# Side-chain changes in a minibinder against a bacterial acyltransferase

The target was a bacterial acyltransferase, possibly a single domain of it: MRPGSYAICCDHISIGDEVVLRPGTMLFGSEHCGNSVNITIEDFVLIGSGVHIYTSNHEFADPNQAIFFQGHKPVEPVLIRRGVWIGANAIILPGVTIGTNSVVGAGSVVTKDVPPYVVVAGQPAKIIKQIK

The starting binder had the sequence: GKAAVRARVRKHMMKEHPEKMTPKNYQDMEDMMMVMMESFPEDEDEEEMFSLPVRFFNNLFKNL

In silico complex, binder last:
């Protein structure tokens, strides 16, 4: 894995048109889901620097447990809808859908689906503003 | 710095998209810039700190 790489396991990642991925952002696709795409990033999505998107919990570090002593959980696809803006150093956990034109504040940890047209922020991310 | 970039974004949007800059949209833009400017490293090019928010807001206002 190289600095500046934006996509891991590209066979399972779909990226739309006019997408911006800033340096240090990591898309952790999973090879254990057969032929299924497990990260989808739709058109016009802007992703800041150092964002991490995970699709299984073994990719998520647990300082209390060694990763290869734990079983792998099922792959949980991540969907980033059209026009979303994800701030730098945000972490997107497995199974999350981020709705159209929503904003994820810098440094947020997104643990649950985000409705369209909202701003979320925090660890864990909470809705702080409705855009529409 | 970051405050100067926020001012540039405001001026640009008011000049280039005045019909979309209702009081609500203006306040939403301000709030989003406050939470998103933490996105940029201290040494990030100020032109990129300007261009990403402008691109986002241009796209957002097409959908509103």
């Amino acid at each position: 894995m190289r600095p500046g790489s934006y996509a891991i396991c590209c066979d399972h990642i779909s990226i739309g048109d006019e997408v911006v991925l800033r340096p240090g952002t990591m898309l952790f696709g999973s090879e254990h889901c057969g032929n299924s795409v497990n990260i989808t990033i739709e058109d016009f999505v802007l992703i800041g620097s150092g964002v991490h998107i995970y699709t299984s919990n073994h990719e998520f570090a647990d300082p209390n447990q060694a990763i290869f002593f734990q079983g792998h959980k099922p792959v949980e696809p991540v969907l980033i809808r059209r026009g979303v803006w994800i701030g730098a150093n945000a972490i997107i956990l497995p199974g999350v859908t981020i709705g159209t034109n929503s904003v994820v504040g810098a440094g947020s940890v997104v643990t649950k689906d985000v409705p369209p047209y909202v701003v979320v922020a925090g660890q864990p991310a909470k809705i702080i503003k409705q855009i529409k | 710095g970051k405050a100067a970039v926020r001012a540039r974004v405001r001026k640009h949007m008011m000049k280039e998209h005045p019909e979309k800059m209702t009081p609500k949209n203006y306040q939403d833009m301000e709030d989003m810039m406050m939470v998103m400017m933490e996105s940029f490293p201290e040494d990030e090019d100020e032109e990129e700190m300007f261009s990403l928010p402008v691109r986002f807001f241009n796209n957002l206002f097409k959908n509103l």

Nothing was measured in a laboratory: the structures were computed, and each outcome was judged from the predicted interface.

## F56->T

The F56->T change was predicted to hurt binding severely. In the binder's third helix, F56 had packed against target W85 and V103, and with threonine no reliable complex could be modelled. A small polar side chain probably could not cover this hydrophobic patch. The starting design remained the current lead.

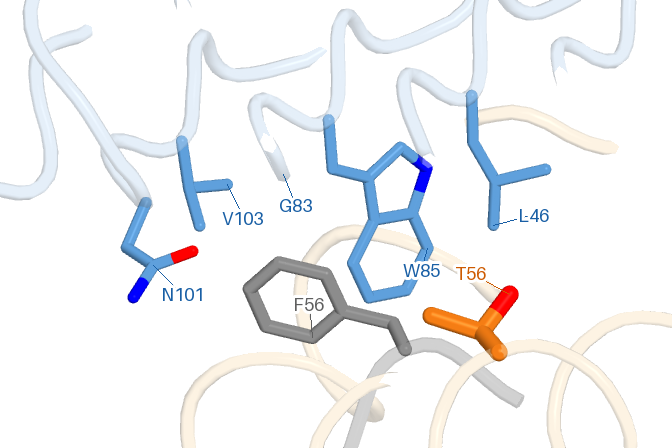
F56->T near target W85 and V103, with the old side chain in gray, the new one in orange and target residues in blue. Only one of the repeated predictions is pictured each time, with dashes for its possible hydrogen bonds; some don't hold up in repeat predictions, and the text doesn't count them.

## D31->E/R55->Y

With D31->E/R55->Y, the binder was expected to hold the target far less strongly, and the pair was dropped. Binder D31, in the second helix, had formed a salt bridge with target K129, while R55, in the third, had bonded to both the side chain and backbone of target E18. The variant had no dependable pose. Glutamate preserved a charge whereas tyrosine removed one, making R55->Y the likelier, though unproven, cause.

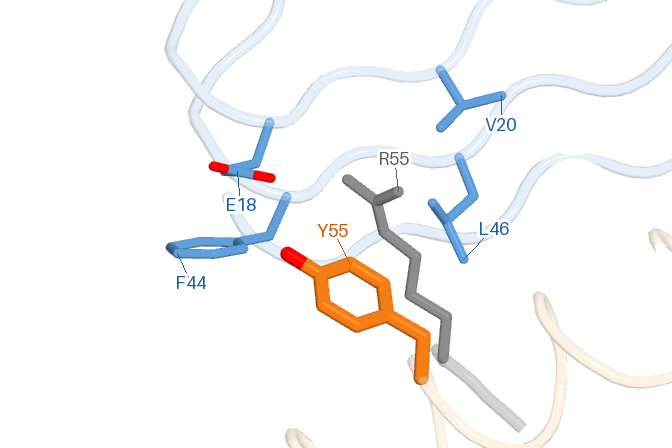
R55->Y near target E18, V20, F44 and L46.

## L52->I/R55->G

L52->I/R55->G gave a much worse predicted binder and was discarded. Binder L52 had rested on target V20 and R22, one helical turn from R55. Glycine could not replace the salt bridge to target E18 and tends to weaken helices, while isoleucine branches closer to the backbone than leucine. Either might explain why the binder could no longer be placed with confidence.

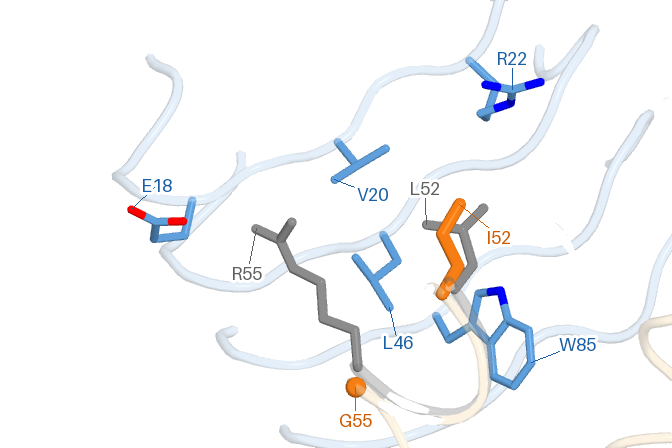
L52->I/R55->G near target E18, V20, R22, L46 and W85.

## S39->R/L52->W

Predicted binding fell sharply with S39->R/L52->W, so neither change was kept. Binder S39, in the second helix, had lain against target G87 and A88, and L52 against target V20 and R22. Both replacements were considerably larger and may have crowded the interface, but no credible pose emerged to show this.

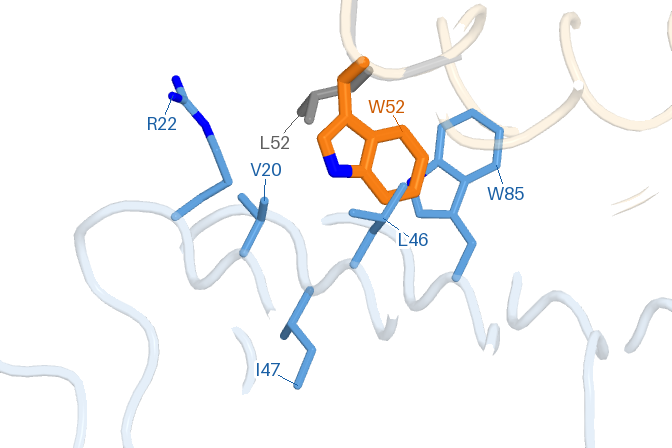
L52->W, with the variant laid onto the earlier design's pose, near target V20, R22, L46 and W85.

## P53->E/L60->Y

The P53->E/L60->Y variant looked, in prediction, like a far worse binder than the current lead and was set aside. In the third helix, P53 had touched target W85, and L60 had packed against target N101, Y117 and I131. The changes brought a charge and a hydroxyl to largely nonpolar contacts. The resulting pose was too uncertain to implicate either one.

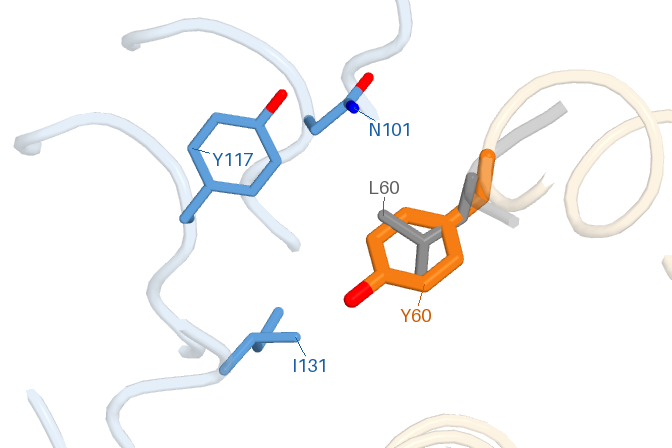
L60->Y near target N101, Y117 and I131.

## M13->I/M36->I

The M13->I/M36->I variant's affinity was estimated to be higher than that of the current lead, which it replaced. Position 13, in the first helix, made no persistent target contact with either residue. In the second helix, M36 had reached target W85, G87, V103 and G105, whereas I36 touched only W85.

Nearby, binder V35 exchanged a backbone hydrogen bond with target A106 for packing on target V119. Binder F40 and L52 gained contacts with target R22 and W85, respectively, while L60 left target I131. The shorter isoleucine may have let the helices settle differently, although the two changes were not separated here.

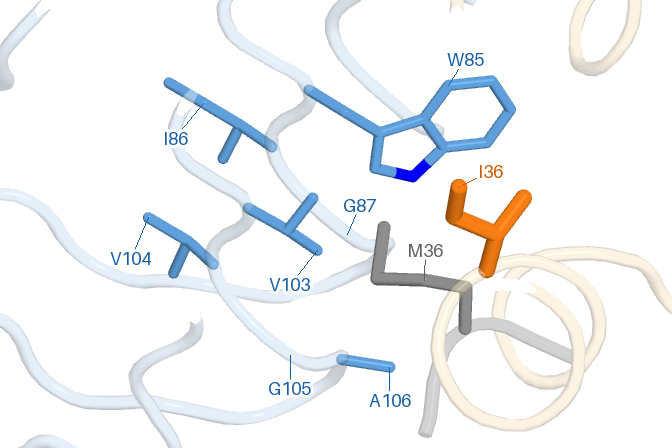
M36->I near target W85, G87, V103 and G105.

## I36->M

The I36->M reversion was predicted to hurt binding badly, and I36 was retained. Methionine added target V103 to the contact with W85. Binder K24 and R55 recovered hydrogen bonds to the target backbone, and L60 returned to target I131. However, binder V35 lost target V119, and both F40 and L52 lost target W85. Since I13 was still present, the earlier gain appeared to depend on I36, perhaps through the packing it allowed its neighbours.

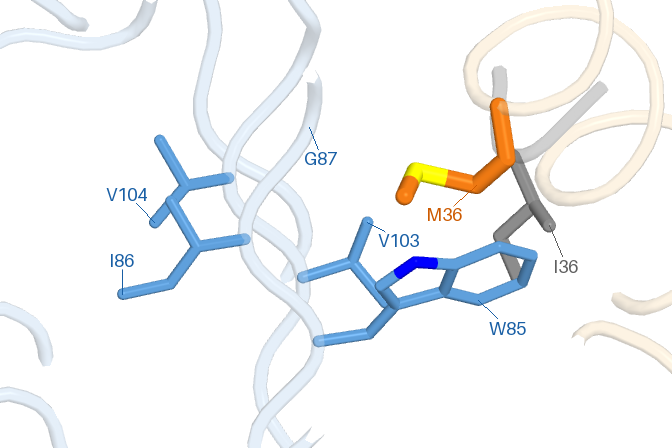
I36->M near target W85, G87 and V103.

## E48->S/N63->W

Edited by E48->S/N63->W, the binder was expected to bind much less strongly, and the current lead stood. Binder E48, in the third helix, had formed salt bridges with target R2 and R22, but serine only grazed R22. Near the binder's C-terminus, W63 packed on target R82, whereas N63 had merely brushed target N101 and Y117. Binder S39 also lost a hydrogen bond to the target A88 backbone, and F40 left target R22. The new aromatic contact apparently could not offset these losses.

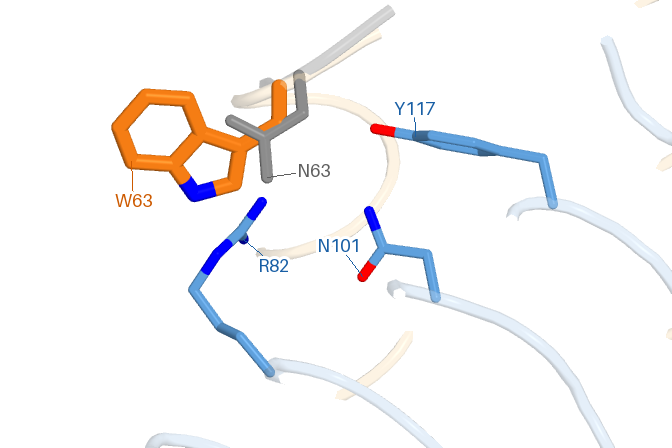
N63->W near target R82, N101 and Y117.

## D31->E/I36->M

D31->E/I36->M yielded a worse predicted binder and was not adopted. Binder E31 preserved the packing and salt bridge with target K129, and M36 still touched target W85. As in the single reversion, binder V35 lost target V119 while K24, R55 and L60 regained contacts. The decline was milder than with I36->M alone, suggesting that glutamate was tolerated at position 31 and methionine was the liability.

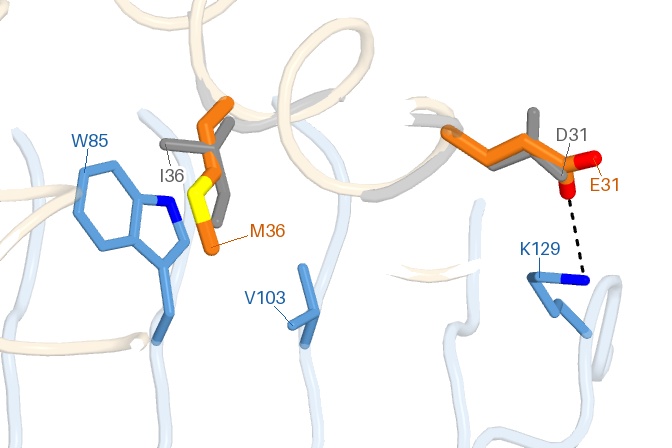
D31->E/I36->M near target W85, V103 and K129.

## I36->V/F56->V

Computed binding dropped steeply with I36->V/F56->V, and both changes were rejected. Binder V36 touched target W85 and G87, while V56 kept target W85 but exchanged V103 for L46. Binder V35 shifted from target V119 to G105 and A106, S39 lost its hydrogen bond, and F40 left target W85. Two smaller side chains probably underfilled the hydrophobic centre, consistent with the earlier result for threonine at position 56.

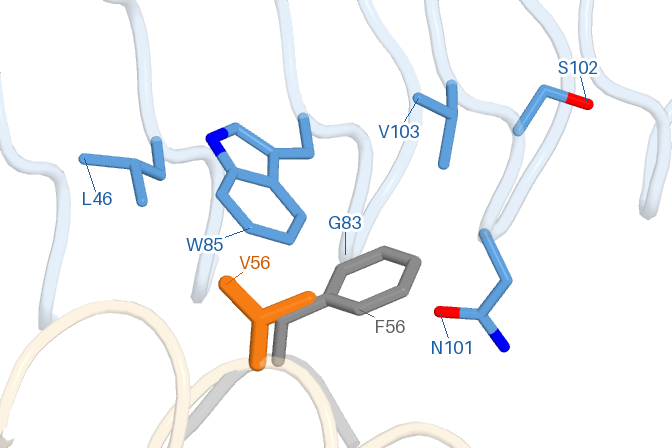
F56->V near target L46, W85 and V103.

## F56->Y/L60->N

The F56->Y/L60->N variant was modelled as a far poorer binder than the current lead and went no further. Binder F56 had covered target W85 and V103, and L60 had met target N101 and Y117. Both changes added polar groups, which are costly to bury without hydrogen-bond partners. No convincing complex was obtained, and their separate effects could not be read.

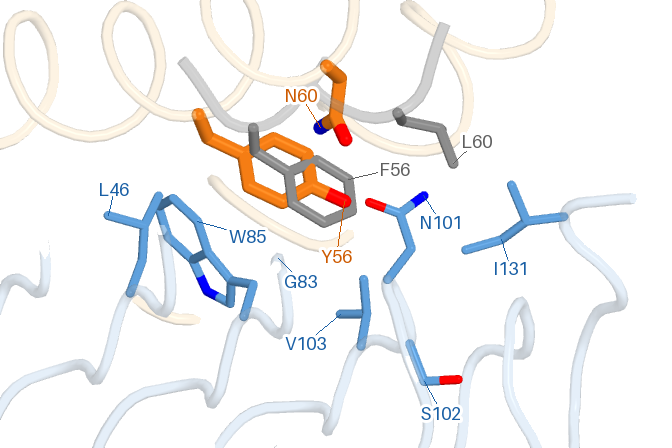
F56->Y/L60->N near target W85, N101, V103 and I131.

## L60->N

With L60->N alone, affinity was estimated to be far below that of the current lead, so leucine stayed. The packing on target N101 and Y117 gave way to an unreliable pose, suggesting that this site needed a hydrophobic side chain. Because asparagine sufficed for a large loss, the preceding variant said little about tyrosine at position 56.

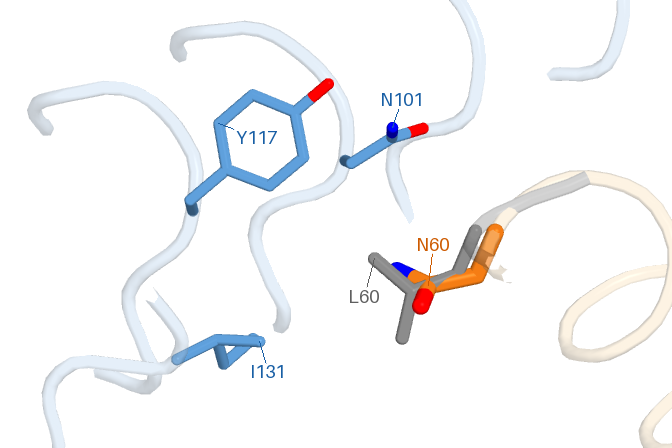
L60->N near target N101, Y117 and I131.

## D28->V

The D28->V change was predicted to weaken binding greatly and was not kept. In the second helix, D28 had packed against target K129 and formed a salt bridge with it, whereas valine touched target I131 instead. Farther away, binder S39, F40 and L64 lost contacts, while L52 and N59 gained them. The charge pair may therefore have helped to position the whole binder.

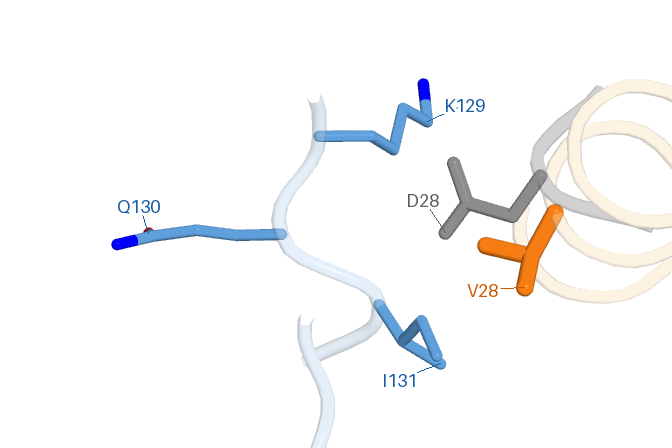
D28->V near target K129, Q130 and I131.

## S39->D

Carrying S39->D, the binder was expected to bind less strongly, and serine was retained. Aspartate kept the hydrogen bond to the target A88 backbone, added one to target W85, and packed on target G87 and A88. Binder L60 gained target I131, but V35 lost target V119 and R55 lost target L46. The contacts did not clearly explain the decline, though partly burying a charge may have outweighed the added bond.

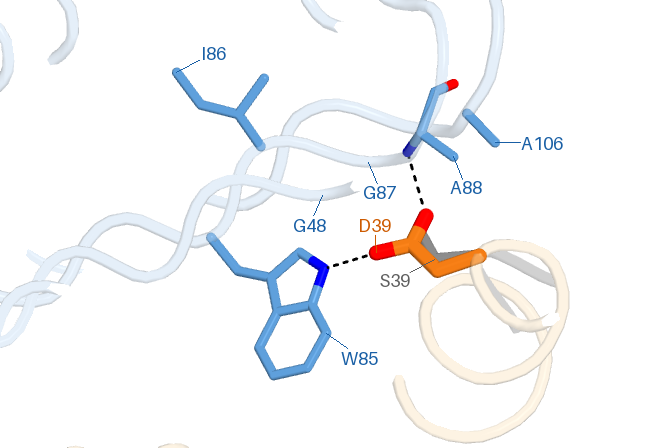
S39->D near target W85, G87 and A88.

## E48->Q/L60->K

E48->Q/L60->K produced a far worse predicted binder, leaving the current lead in place. Glutamine removed the charge that had paired with target R2 and R22, and lysine put a charge where leucine had packed on target N101 and Y117. No trustworthy pose was found. Both changes echoed earlier losses at these positions, so either could have been responsible.

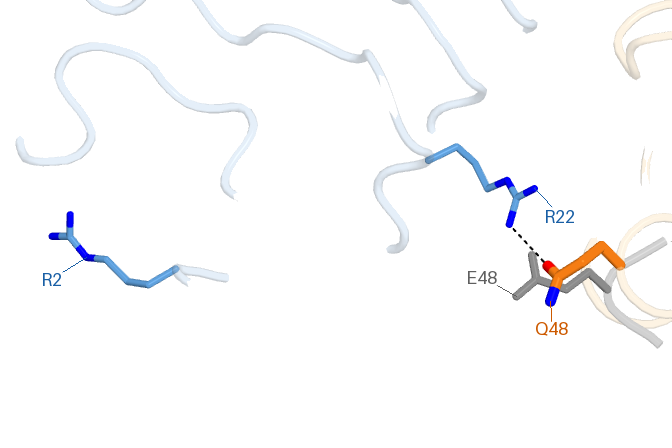
E48->Q near target R2 and R22.

## E44->R/E48->R

Predicted binding went down heavily with E44->R/E48->R, and the variant was abandoned. Binder E44, in the loop before the third helix, had shared target R22 with E48, which also paired with target R2. Reversing both charges presumably turned attraction into repulsion, and the binder could not be positioned reliably.

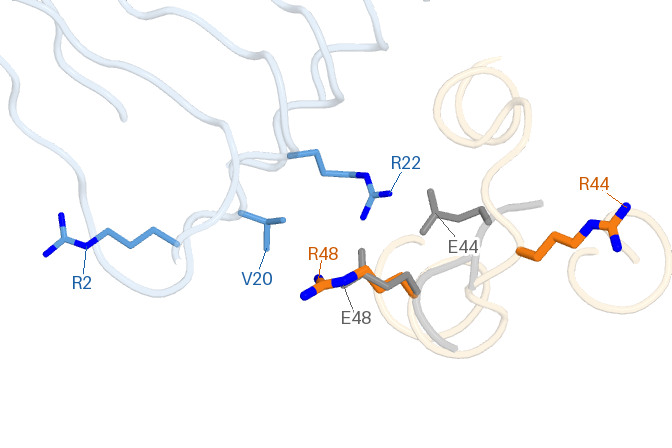
E44->R/E48->R near target R2, V20 and R22.

## K24->Y/S39->F

The K24->Y/S39->F variant appeared from the prediction to bind far worse than the current lead and was dropped. Binder K24, in the second helix, had only skimmed target Q130 and I131, while S39 had hydrogen-bonded to the target A88 backbone. Phenylalanine could not make that bond and was probably too bulky. Without a well-defined pose, a contribution from Y24 could not be excluded.

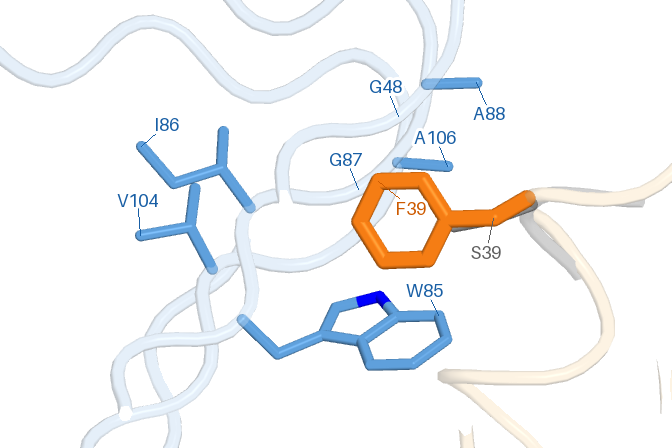
S39->F, with the variant laid onto the earlier design's pose, near target W85, G87 and A88.

## I36->M/L60->F

The affinity of I36->M/L60->F was estimated to exceed that of the current lead, and both changes were carried forward. Binder M36 still touched target W85, and F60 met target N101 and Y117, as leucine had. Binder D28, L52 and R55 gained packing on target I131, R22 and V20, respectively. Meanwhile, E48 lost its salt bridge with target R22, N59 its hydrogen bond to target N101, and L64 its contact with target Y117.

Since I36->M alone had been strongly unfavorable, the gain pointed to F60, whose broad nonpolar ring may have fitted better against target Y117. Phenylalanine was not tested alongside I36.

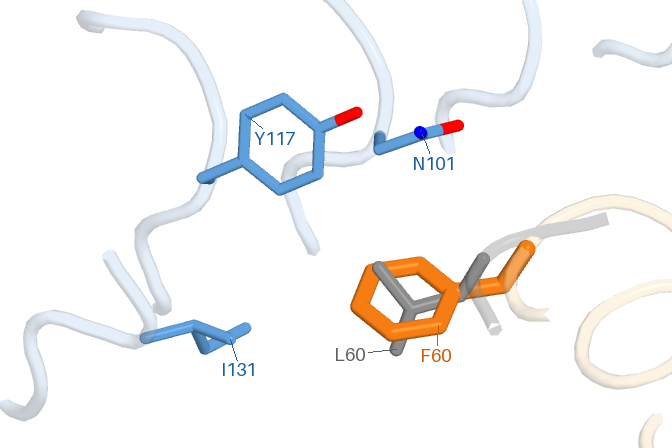
L60->F near target N101, Y117 and I131.

## P53->I

The P53->I change was predicted to help binding, and this variant became the current lead. Isoleucine packed on target W85, as proline had. Binder L52 gained target L46, R55 shifted its packing from target L46 to E18, and L64 returned to target Y117. Replacing proline restored a backbone amide while keeping the contact nonpolar, which may have steadied the third helix.

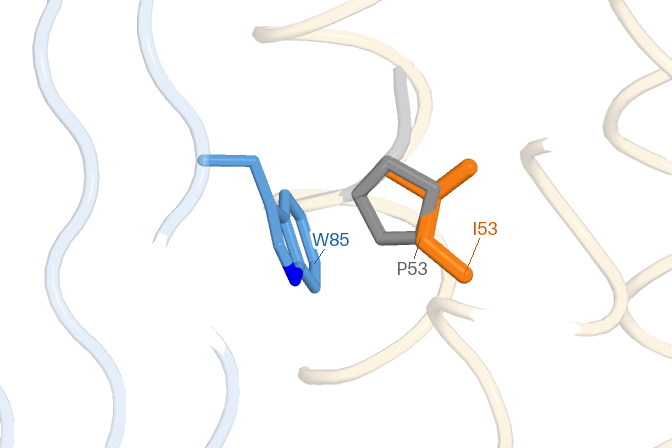
P53->I beside target W85.

## The final design and the target's preferences

The best design carried M13->I/P53->I/L60->F, with methionine restored at position 36. It had a confidently modelled interface and was predicted to bind far better than the starting design.

Its sequence was: GKAAVRARVRKHIMKEHPEKMTPKNYQDMEDMMMVMMESFPEDEDEEEMFSLIVRFFNNFFKNL

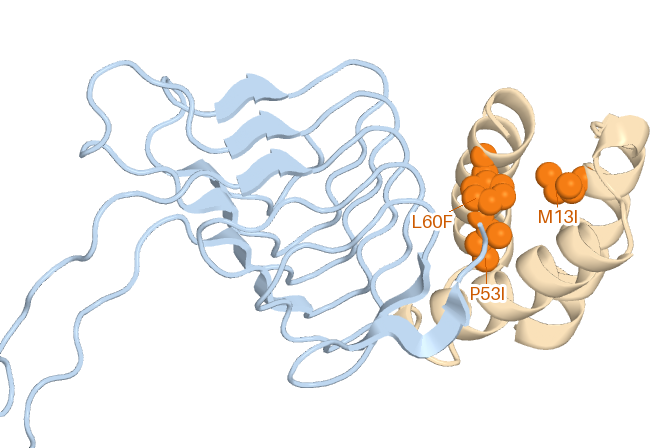
The final complex, with the target in pale blue, the binder in pale orange and the side chains that differ from the start as orange spheres.

The predictions favored a hydrophobic centre around target W85 and V103, covered by binder M32, M36, F40, L52, I53 and F56, with V35 on nearby target V119. Variants with smaller residues at position 56 fared poorly, and isoleucine surpassed proline at position 53. Position 36 depended on context: isoleucine was preferred alongside L60, but methionine served alongside F60. Against target N101, Y117 and I131, binder position 60 favored a large nonpolar side chain, and every variant with a polar or charged residue there lost heavily.

Around this centre, the predictions favored complementary charges: acidic residues at binder positions 28 and 31 for target K129, glutamates at 44 and 48 for target R22, and arginine at 55 for target E18. Only D28 was tested in isolation, so the evidence for the others was weaker. Binder position 39 favored a small, neutral hydrogen-bonding residue against the target A88 backbone. The changes to avoid were those that shrank the hydrophobic centre or made it polar, removed or reversed the flanking charges, or put bulk or charge at position 39.